Nanobody variants against bacterial dihydroorotate dehydrogenase

Target, bacterial dihydroorotate dehydrogenase: MDAEIRLVYVTTPDPDIARAIARDVVAGGLAACANILPGMESLYRWLGKLAQAAETVLILKCRAAGFAALAARVKALHPYDVPCIIALPVSDGTPDYLNWLVRESAGVAMPVDEETM

Starting nanobody, numbered sequentially rather than by an antibody scheme: EVQLVESGGGLVQPGGSLRLSCAASGRITLSYVMAWYRQAPGKGRELVAGIVRIGVAKYADSVKGRFTISRDNAKNTLYLQMNSLRPEDTAVYYCAAVRLYIGPVWLYDVDAVEYWGQGTLVTVSS

Predicted structure:
């Protein structure tokens, strides 16, 4: 009855890697859409040091039931051993948009043909 | 135990081209970022180019548009095509395998490189 939606926060080294991951998981139907936000600066603790780097945020939207499959695919494509892949519950949204998210994150791959698309 | 063996260095005139190869012994896992570094006389090692498993490449600003990194996973081999070579490109070129753990900071820190090759000398001179 009630489909739960997740907003999935992923960090990547740069926009090109974010685009490659986004294209794969959206085309595969694991996520309904992706937002790619370059220009993020990260600070984090690593081996007793404060590490700093420029990164890109990749935001994905999916069903709660599909998160495990989405996360596994993102991890498989991701260059980090332990990438940031975390989910937030979506507590509310406009009904038409949420219904679209549910339909488009069912895990059904897009038919990609030899013709233009 | 991974070994990396570079080849293809040599003497070339300005404007010329070279293709470097790096043969990996043992199986490089899909979790390694493969990269080329170089060390000019009197300088530290610097990143030239890196490539992740899914084929996305990054380049130092000084080589963008002139150098192309690629990898052949079936042959476990990394390549660097160097075009429009300049005297400033003279250096020992090193193949490297880098493991990124939770962020990209180690790609710019030579101490994070897990495996180094022995290097191949490239000299660009008239």
């Amino acid at each position: 009855m009630d489909a739960e939606i997740r907003l999935v926060y992923v960090t990547t080294p740069d926009p090109d890697i974010a685009r490659a991951i986004a294209r794969d998981v959206v085309a595969g139907g694991l996520a309904a859409c992706a937002n790619i936000l370059p220009g993020m600066e990260s600070l984090y603790r690593w081996l007793g040091k404060l590490a700093q780097a420029a990164e890109t945020v990749l935001i994905l939207k999916c069903r709660a039931a599909g998160f495990a499959a989405l996360a596994a695919r993102v991890k498989a494509l991701h260059p980090y051993d332990v990438p940031c892949i975390i989910a937030l519950p979506v507590s509310d949204g406009t009904p038409d948009y949420l219904n679209w998210l549910v339909r488009e994150s069912a895990g059904v791959a897009m038919p990609v043909d030899e013709e233009t698309m | 135990e991974v070994q990396l063996v570079e080849s293809g260095g040599g003497l070339v005139q300005p404007g010329g081209s070279l293709r470097l190869s790096c043969a990996a012994s043992g199986r490089i896992t899909l979790s390694y970022v493969m990269a080329w570094y170089r060390q000019a006389p009197g300088k530290g090692r610097e990143l030239v180019a890196g490539i992740v498993r899914i084929g996305v490449a990054k380049y130092a600003d000084s080589v963008k548009g002139r150098f192309t990194i690629s990898r052949d996973n079936a042959k476990n081999t990394l390549y660097l095509q160097m075009n429009s070579l300049r005297p400033e490109d003279t250096a020992v070129y090193y193949c490297a395998a880098v493991r990124l753990y939770i962020g990209p900071v180690w790609l710019y820190d030579v101490d994070a490189v897990e495996y180094w090759g022995q290097g191949t000398l490239v000299t660009v001179s008239s």

All structures and binding outcomes here come from computational prediction, not from experiment.

1. The binder's Lys58, in CDR2, only grazes target Asp14. What does Lys58 to Arg do? Prediction: The mutation is predicted to be neutral, so the starting design remains the current lead. Arginine forms a salt bridge with Asp14 and a hydrogen bond to the target's Pro13 backbone, but these apparently add little.

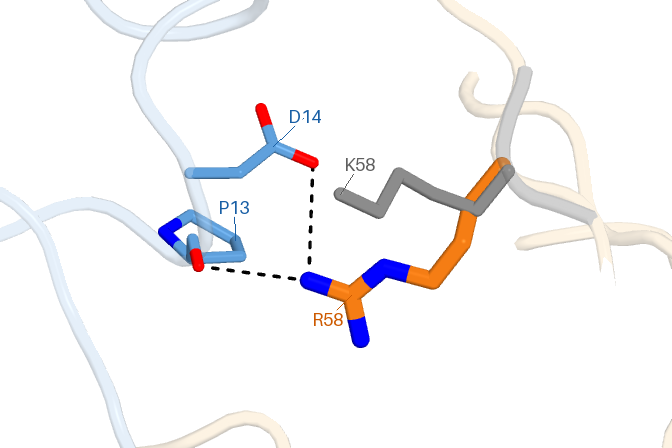
Lys58 to Arg near target Pro13 and Asp14, with the old side chain gray, the new one orange and target residues blue. Throughout, dashed lines are the polar contacts of just the one model drawn; the text counts only contacts that most of the models share.

2. What if Lys58 to His replaces the same lysine beside target Asp14? Prediction: No real change is expected, and lysine stays. Histidine makes no lasting target contact, which suggests that the interface hardly depends on this position.

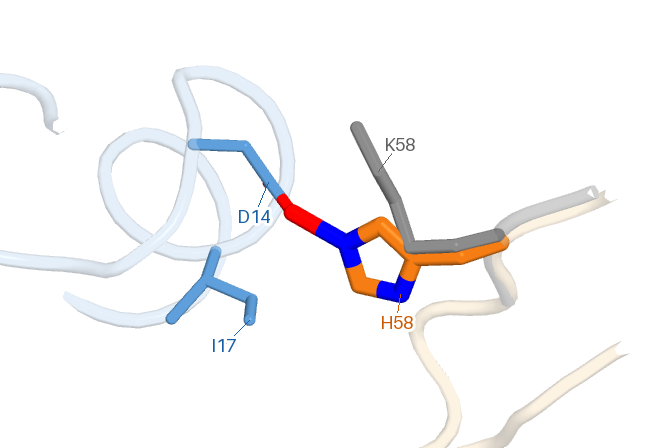
Lys58 to His, with target Asp14 and Ile17.

3. Ile54 in CDR2 rests against Leu77 on a target helix. How does Ile54 to Gln fare? Prediction: It is a predicted loss. The variant cannot be placed reliably on the target; a polar amide may be a poor partner for leucine.

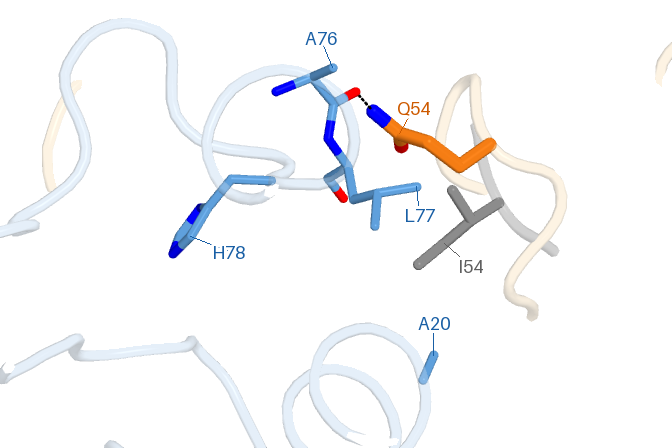
Ile54 to Gln, with target Ala20, Ala76, Leu77 and His78.

4. How does Ile54 to Phe do at that same contact with target Leu77? Prediction: This mutation is predicted to be deleterious, and isoleucine stays. Again no dependable binding geometry emerges. Since phenylalanine is also hydrophobic, size and shape probably matter too.

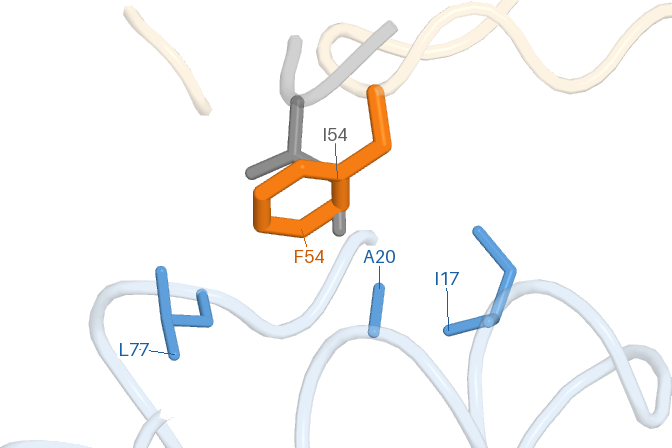
Ile54 to Phe, with target Ile17, Ala20 and Leu77.

5. Arg53 in CDR2 hydrogen-bonds to the backbone of target Ala76. What follows from Arg53 to Tyr? Prediction: Modelled binding is about the same, and arginine is retained. Tyrosine only brushes Ala76, but the binder's Leu30 now meets that residue and its Ser31 hydrogen-bonds to target Asp81, perhaps compensating.

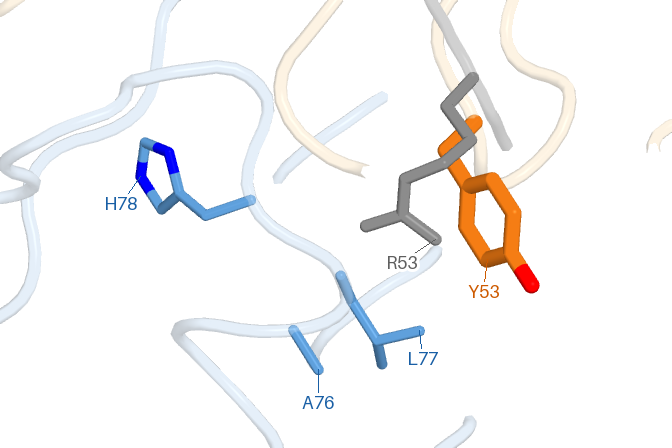
Arg53 to Tyr, with target Ala76, Leu77 and His78.

6. Ile102 in CDR3 lies against target Tyr44, Trp46 and Val82. Does Ile102 to Val make a difference? Prediction: It is predicted to be neutral and is not carried forward. Valine loses Trp46 but keeps the other hydrophobic contacts, which seem sufficient here.

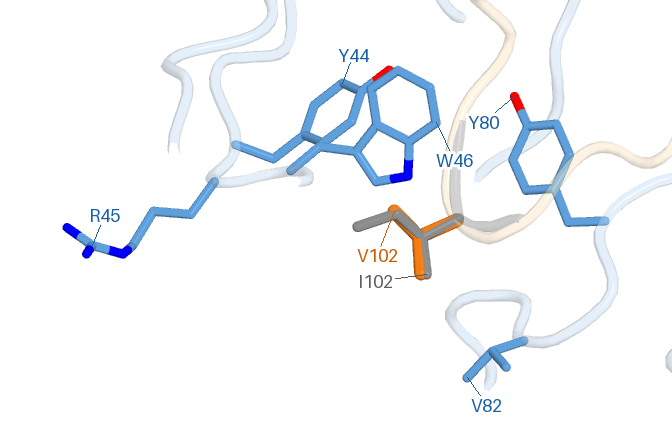
Ile102 to Val, with target Tyr44, Trp46 and Val82.

7. In CDR3, Arg99 forms a salt bridge with target Asp81, while Gly103 skims target Tyr44, Glu55 and Tyr80. What do Arg99 to Tyr and Gly103 to Trp do together? Prediction: The pair gives a predicted gain, and this variant becomes the current lead. Tyr99 hydrogen-bonds to Asp81, and Trp103 lies against target Tyr44 and Trp46, although the binder's Tyr101 no longer packs against Asp81, nor its Ile102 against Tyr44. Added aromatic surface plausibly helps, but neither mutation can be credited alone.

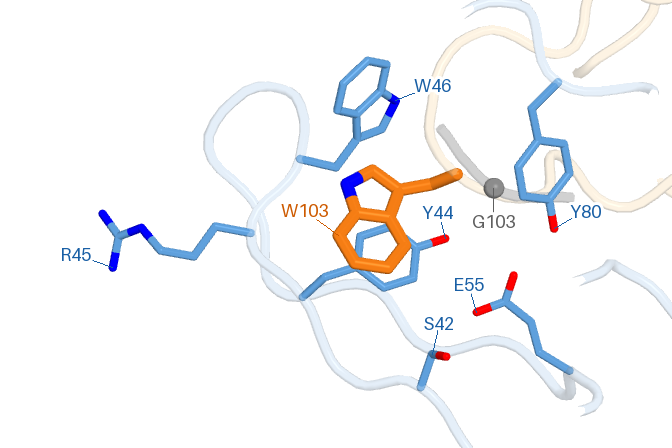
Gly103 to Trp, with target Ser42, Tyr44, Trp46, Glu55 and Tyr80.

8. The binder's Tyr99 now leans on target Asp81 and hydrogen-bonds to it. What about Tyr99 to Leu? Prediction: Leucine is predicted to destabilize the complex, so tyrosine stays. Contact with Asp81 survives without the hydrogen bond; either that missing bond or the missing ring could be responsible.

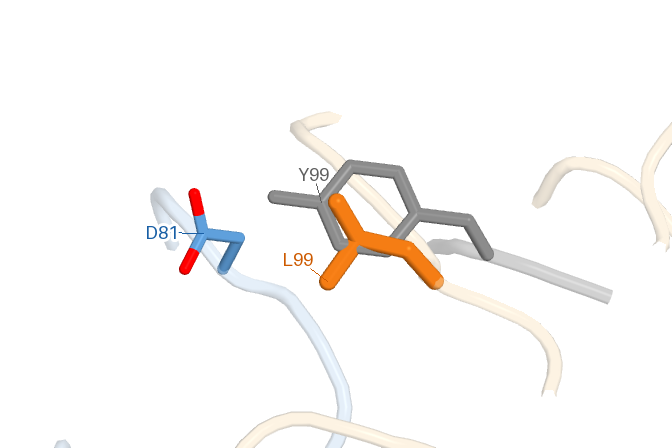
Tyr99 to Leu, with target Asp81.

9. In the current lead, Trp106 of CDR3 touches Ala54 on a target strand. What is the effect of Trp106 to Asp? Prediction: A large predicted gain makes this the current lead. Aspartate has no steady partner on the target, but elsewhere the binder's Ser31 gains contact with target Asp81, and its Ile54 with target Ala20. Removing a bulky ring may let the nanobody settle better, though the local contacts do not explain so large an effect.

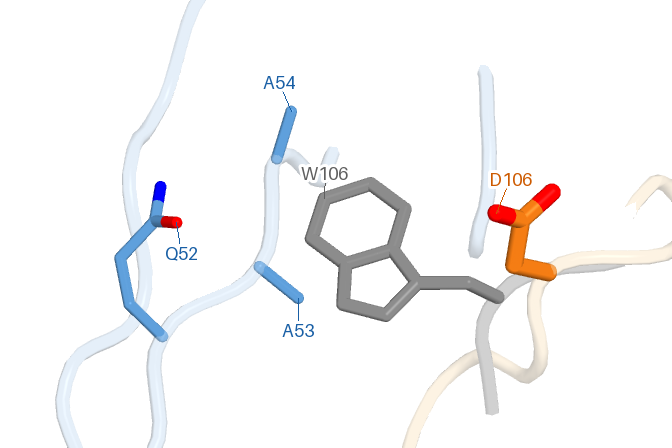
Trp106 to Asp, with target Gln52, Ala53 and Ala54.

10. Tyr108 in CDR3 makes no persistent target contact. Does Tyr108 to His matter? Prediction: Computed binding is essentially unchanged, and the current lead stands. Histidine likewise stays clear of the target.

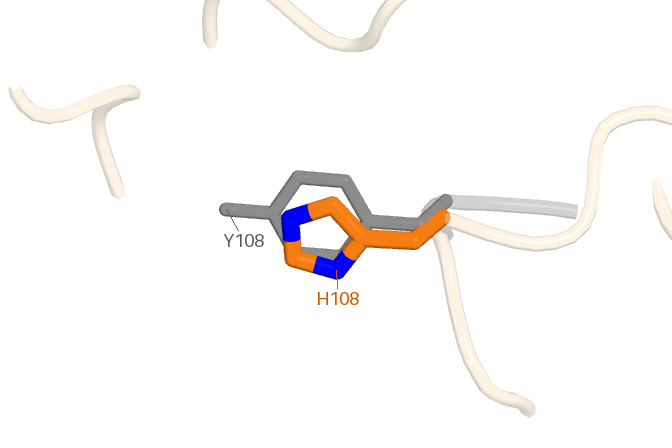
Tyr108 to His, with no target residue near enough to draw.

11. Val56 in CDR2 contacts Asp16 and Ile17 on a target helix, and the binder's Ile102 contacts target Trp46 and Val82. How do Val56 to Ile and Ile102 to Phe fare together? Prediction: The combination is predicted to be deleterious and is dropped. Both larger residues keep their partners, and Ile56 also reaches target Ala20, which the binder's Ile54 loses. Crowding is possible, but the two effects cannot be separated.

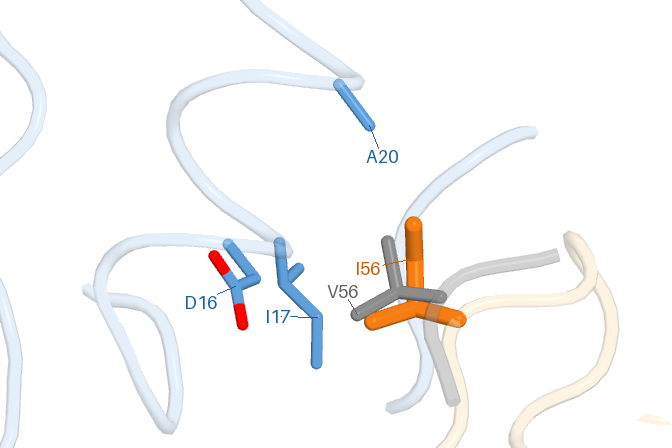
Val56 to Ile, with target Asp16, Ile17 and Ala20.

12. Val52 in CDR2 sits against target Ile17 and Pro79, and the binder's Ile102 against target Trp46 and Val82. What comes of Val52 to Met with Ile102 to His? Prediction: The result is a large predicted loss, and neither is kept. No trustworthy arrangement of the complex emerges. Methionine may be too long, histidine too polar, or both.

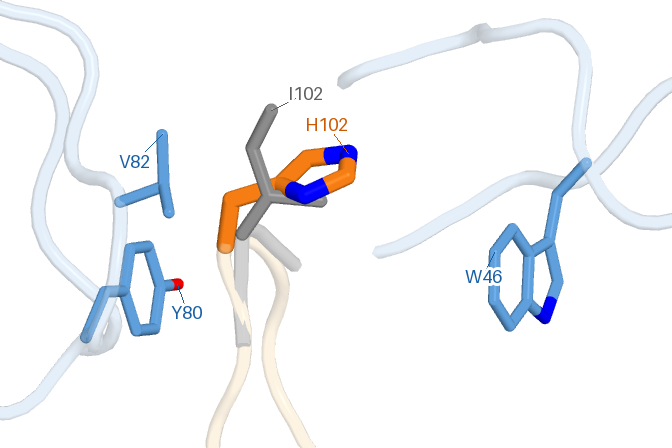
Ile102 to His, with target Trp46, Tyr80 and Val82.

13. The binder's Val56 touches target Asp16 and Ile17, while its Trp103 spans target Ser42, Tyr44, Trp46 and Glu55. What happens with Val56 to Arg and Trp103 to Ala? Prediction: Together they are predicted to destabilize the complex severely, so the current lead holds. Arg56 adds a salt bridge to Asp16, but Ala103 reaches only Tyr44, and nearby CDR2 contacts rearrange. Losing the broad ring over the target's strands is a likely cause, although arginine may contribute.

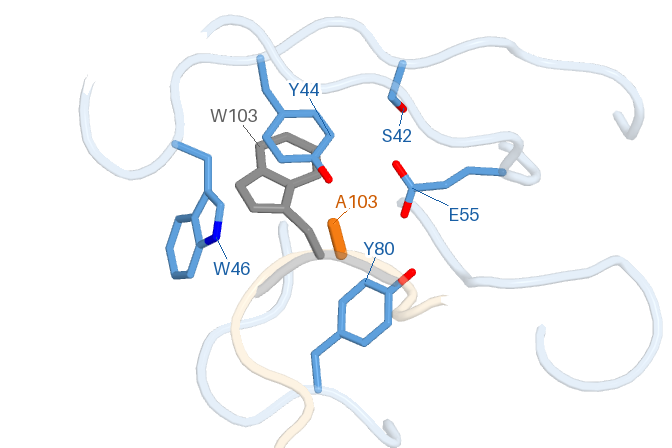
Trp103 to Ala, with target Ser42, Tyr44, Trp46 and Glu55.

14. The binder's Tyr99 still touches and hydrogen-bonds to target Asp81. How does Tyr99 to Phe compare? Prediction: The swap is predicted to be neutral, and tyrosine remains. Phenylalanine keeps the contact without the bond, and the binder's Tyr101 regains packing against Asp81. Set beside the leucine variant, this suggests that the ring matters more than the hydroxyl.

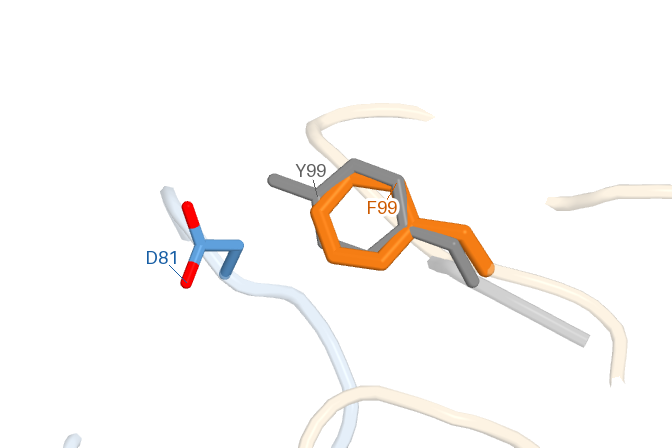
Tyr99 to Phe, with target Asp81.

15. Pro104 in CDR3 sits among target Ala53, Glu55 and Tyr80. What does Pro104 to Ala bring? Prediction: It brings a predicted loss, so proline stays. Alanine touches target Pro13 and Glu55, and its backbone hydrogen-bonds to Glu55 and Tyr80, yet the binder's Ile54, Ile102 and Trp103 all lose some packing. Proline's rigidity may hold the loop in a shape that serves its neighbors.

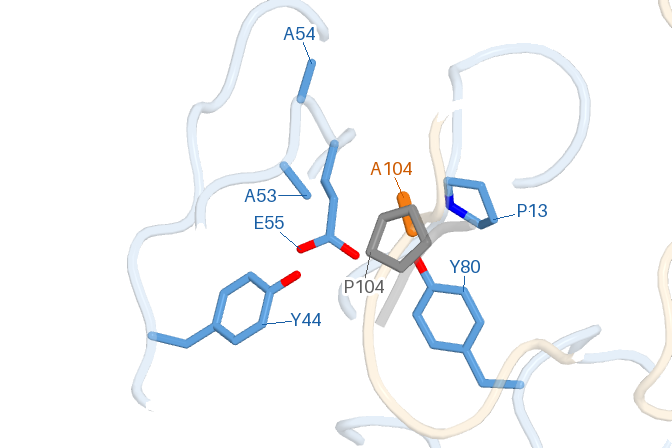
Pro104 to Ala, with target Pro13, Ala53, Glu55 and Tyr80.

16. The binder's Ile54 now meets target Ala20, Ile21 and Leu77. Leu100 in CDR3 lies along target Pro79 and Tyr80 and shares a backbone hydrogen bond with target Asp81. What results from Ile54 to Phe plus Leu100 to Tyr? Prediction: The pair is predicted to be deleterious and is set aside. Tyr100 keeps leucine's contacts and adds target Pro13, while Phe54 loses Ile21. Phenylalanine was unfavorable alone earlier, making it the likelier cause; tyrosine's own effect is unknown.

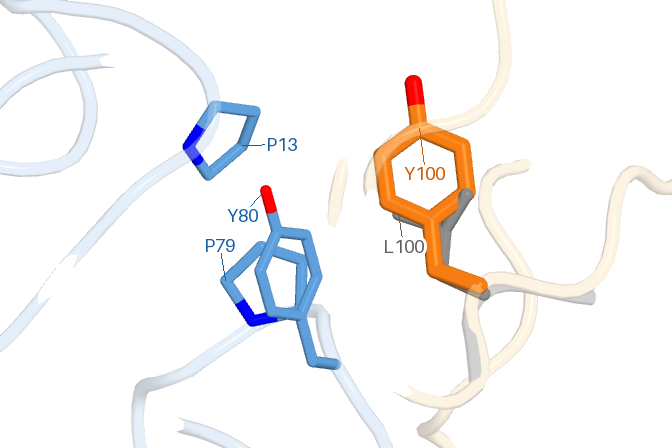
Leu100 to Tyr, with target Pro13, Pro79 and Tyr80.

17. Met34 in CDR1 makes no persistent target contact. Does Met34 to Leu matter? Prediction: It is predicted to be beneficial, and the variant becomes the current lead. Leucine does not engage the target either, so contacts offer no explanation. An effect on the nanobody's internal packing is one possibility.

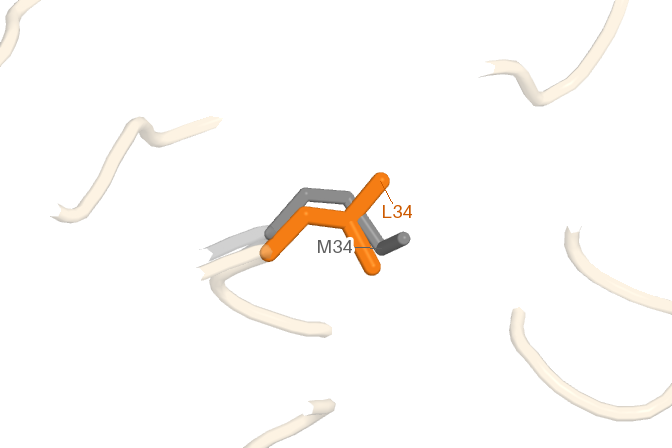
Met34 to Leu, with no target residue near enough to draw.

18. With the binder's Tyr99 hydrogen-bonded to target Asp81, what does Tyr99 to Lys do? Prediction: A large predicted loss leaves the current lead in place. Lysine forms a salt bridge with Asp81, but the binder's Ser31 loses packing against that residue, as does its Arg53 against target Leu77 and His78. A flexible, charged chain seems unable to replace the ring.

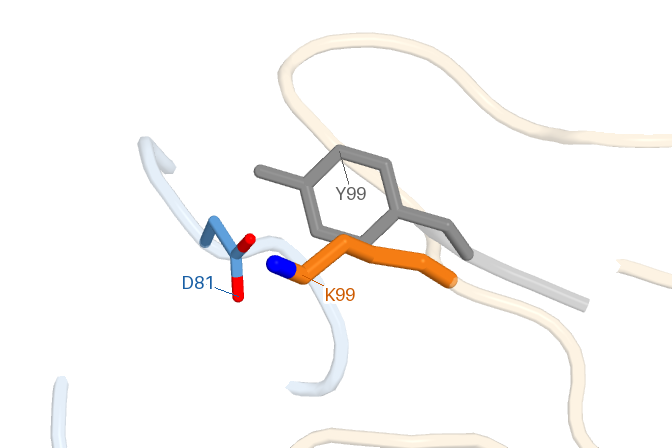
Tyr99 to Lys, with target Asp81.

The best design overall carries Met34 to Leu, Arg99 to Tyr, Gly103 to Trp and Trp106 to Asp. It shows a large predicted gain over the start, and its interface is modelled with confidence.

Final nanobody: EVQLVESGGGLVQPGGSLRLSCAASGRITLSYVLAWYRQAPGKGRELVAGIVRIGVAKYADSVKGRFTISRDNAKNTLYLQMNSLRPEDTAVYYCAAVYLYIWPVDLYDVDAVEYWGQGTLVTVSS

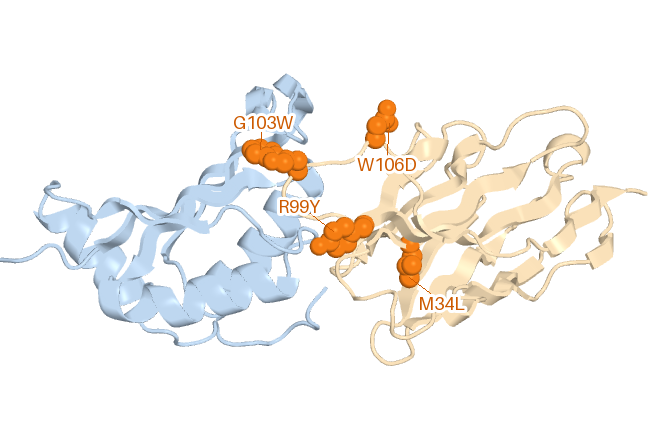
The final complex, with the target pale blue, the binder pale orange and side chains that differ from the start as orange spheres.

The predictions favor a binder whose CDR3 runs along the target's Pro79 to Val82 loop, pairing backbones through binder Leu100 and Tyr101. Around that stretch, they favor an aromatic ring at 99 against target Asp81, a branched hydrophobe such as isoleucine or valine at 102, tryptophan at 103 over target Tyr44 and Trp46, and proline at 104. In CDR2, isoleucine at 54 suits the target's helices, and the valines at 52 and 56 appear worth keeping, though they were changed only in paired mutations. Leucine at 34 and aspartate at 106 are favored without steady target contact.

The predictions argue against glutamine or phenylalanine at 54, leucine or lysine at 99, and tryptophan at 106. No variant that adds a salt bridge yields a predicted gain, so well-fitted hydrophobic and aromatic side chains appear to count for more here than extra charge pairs.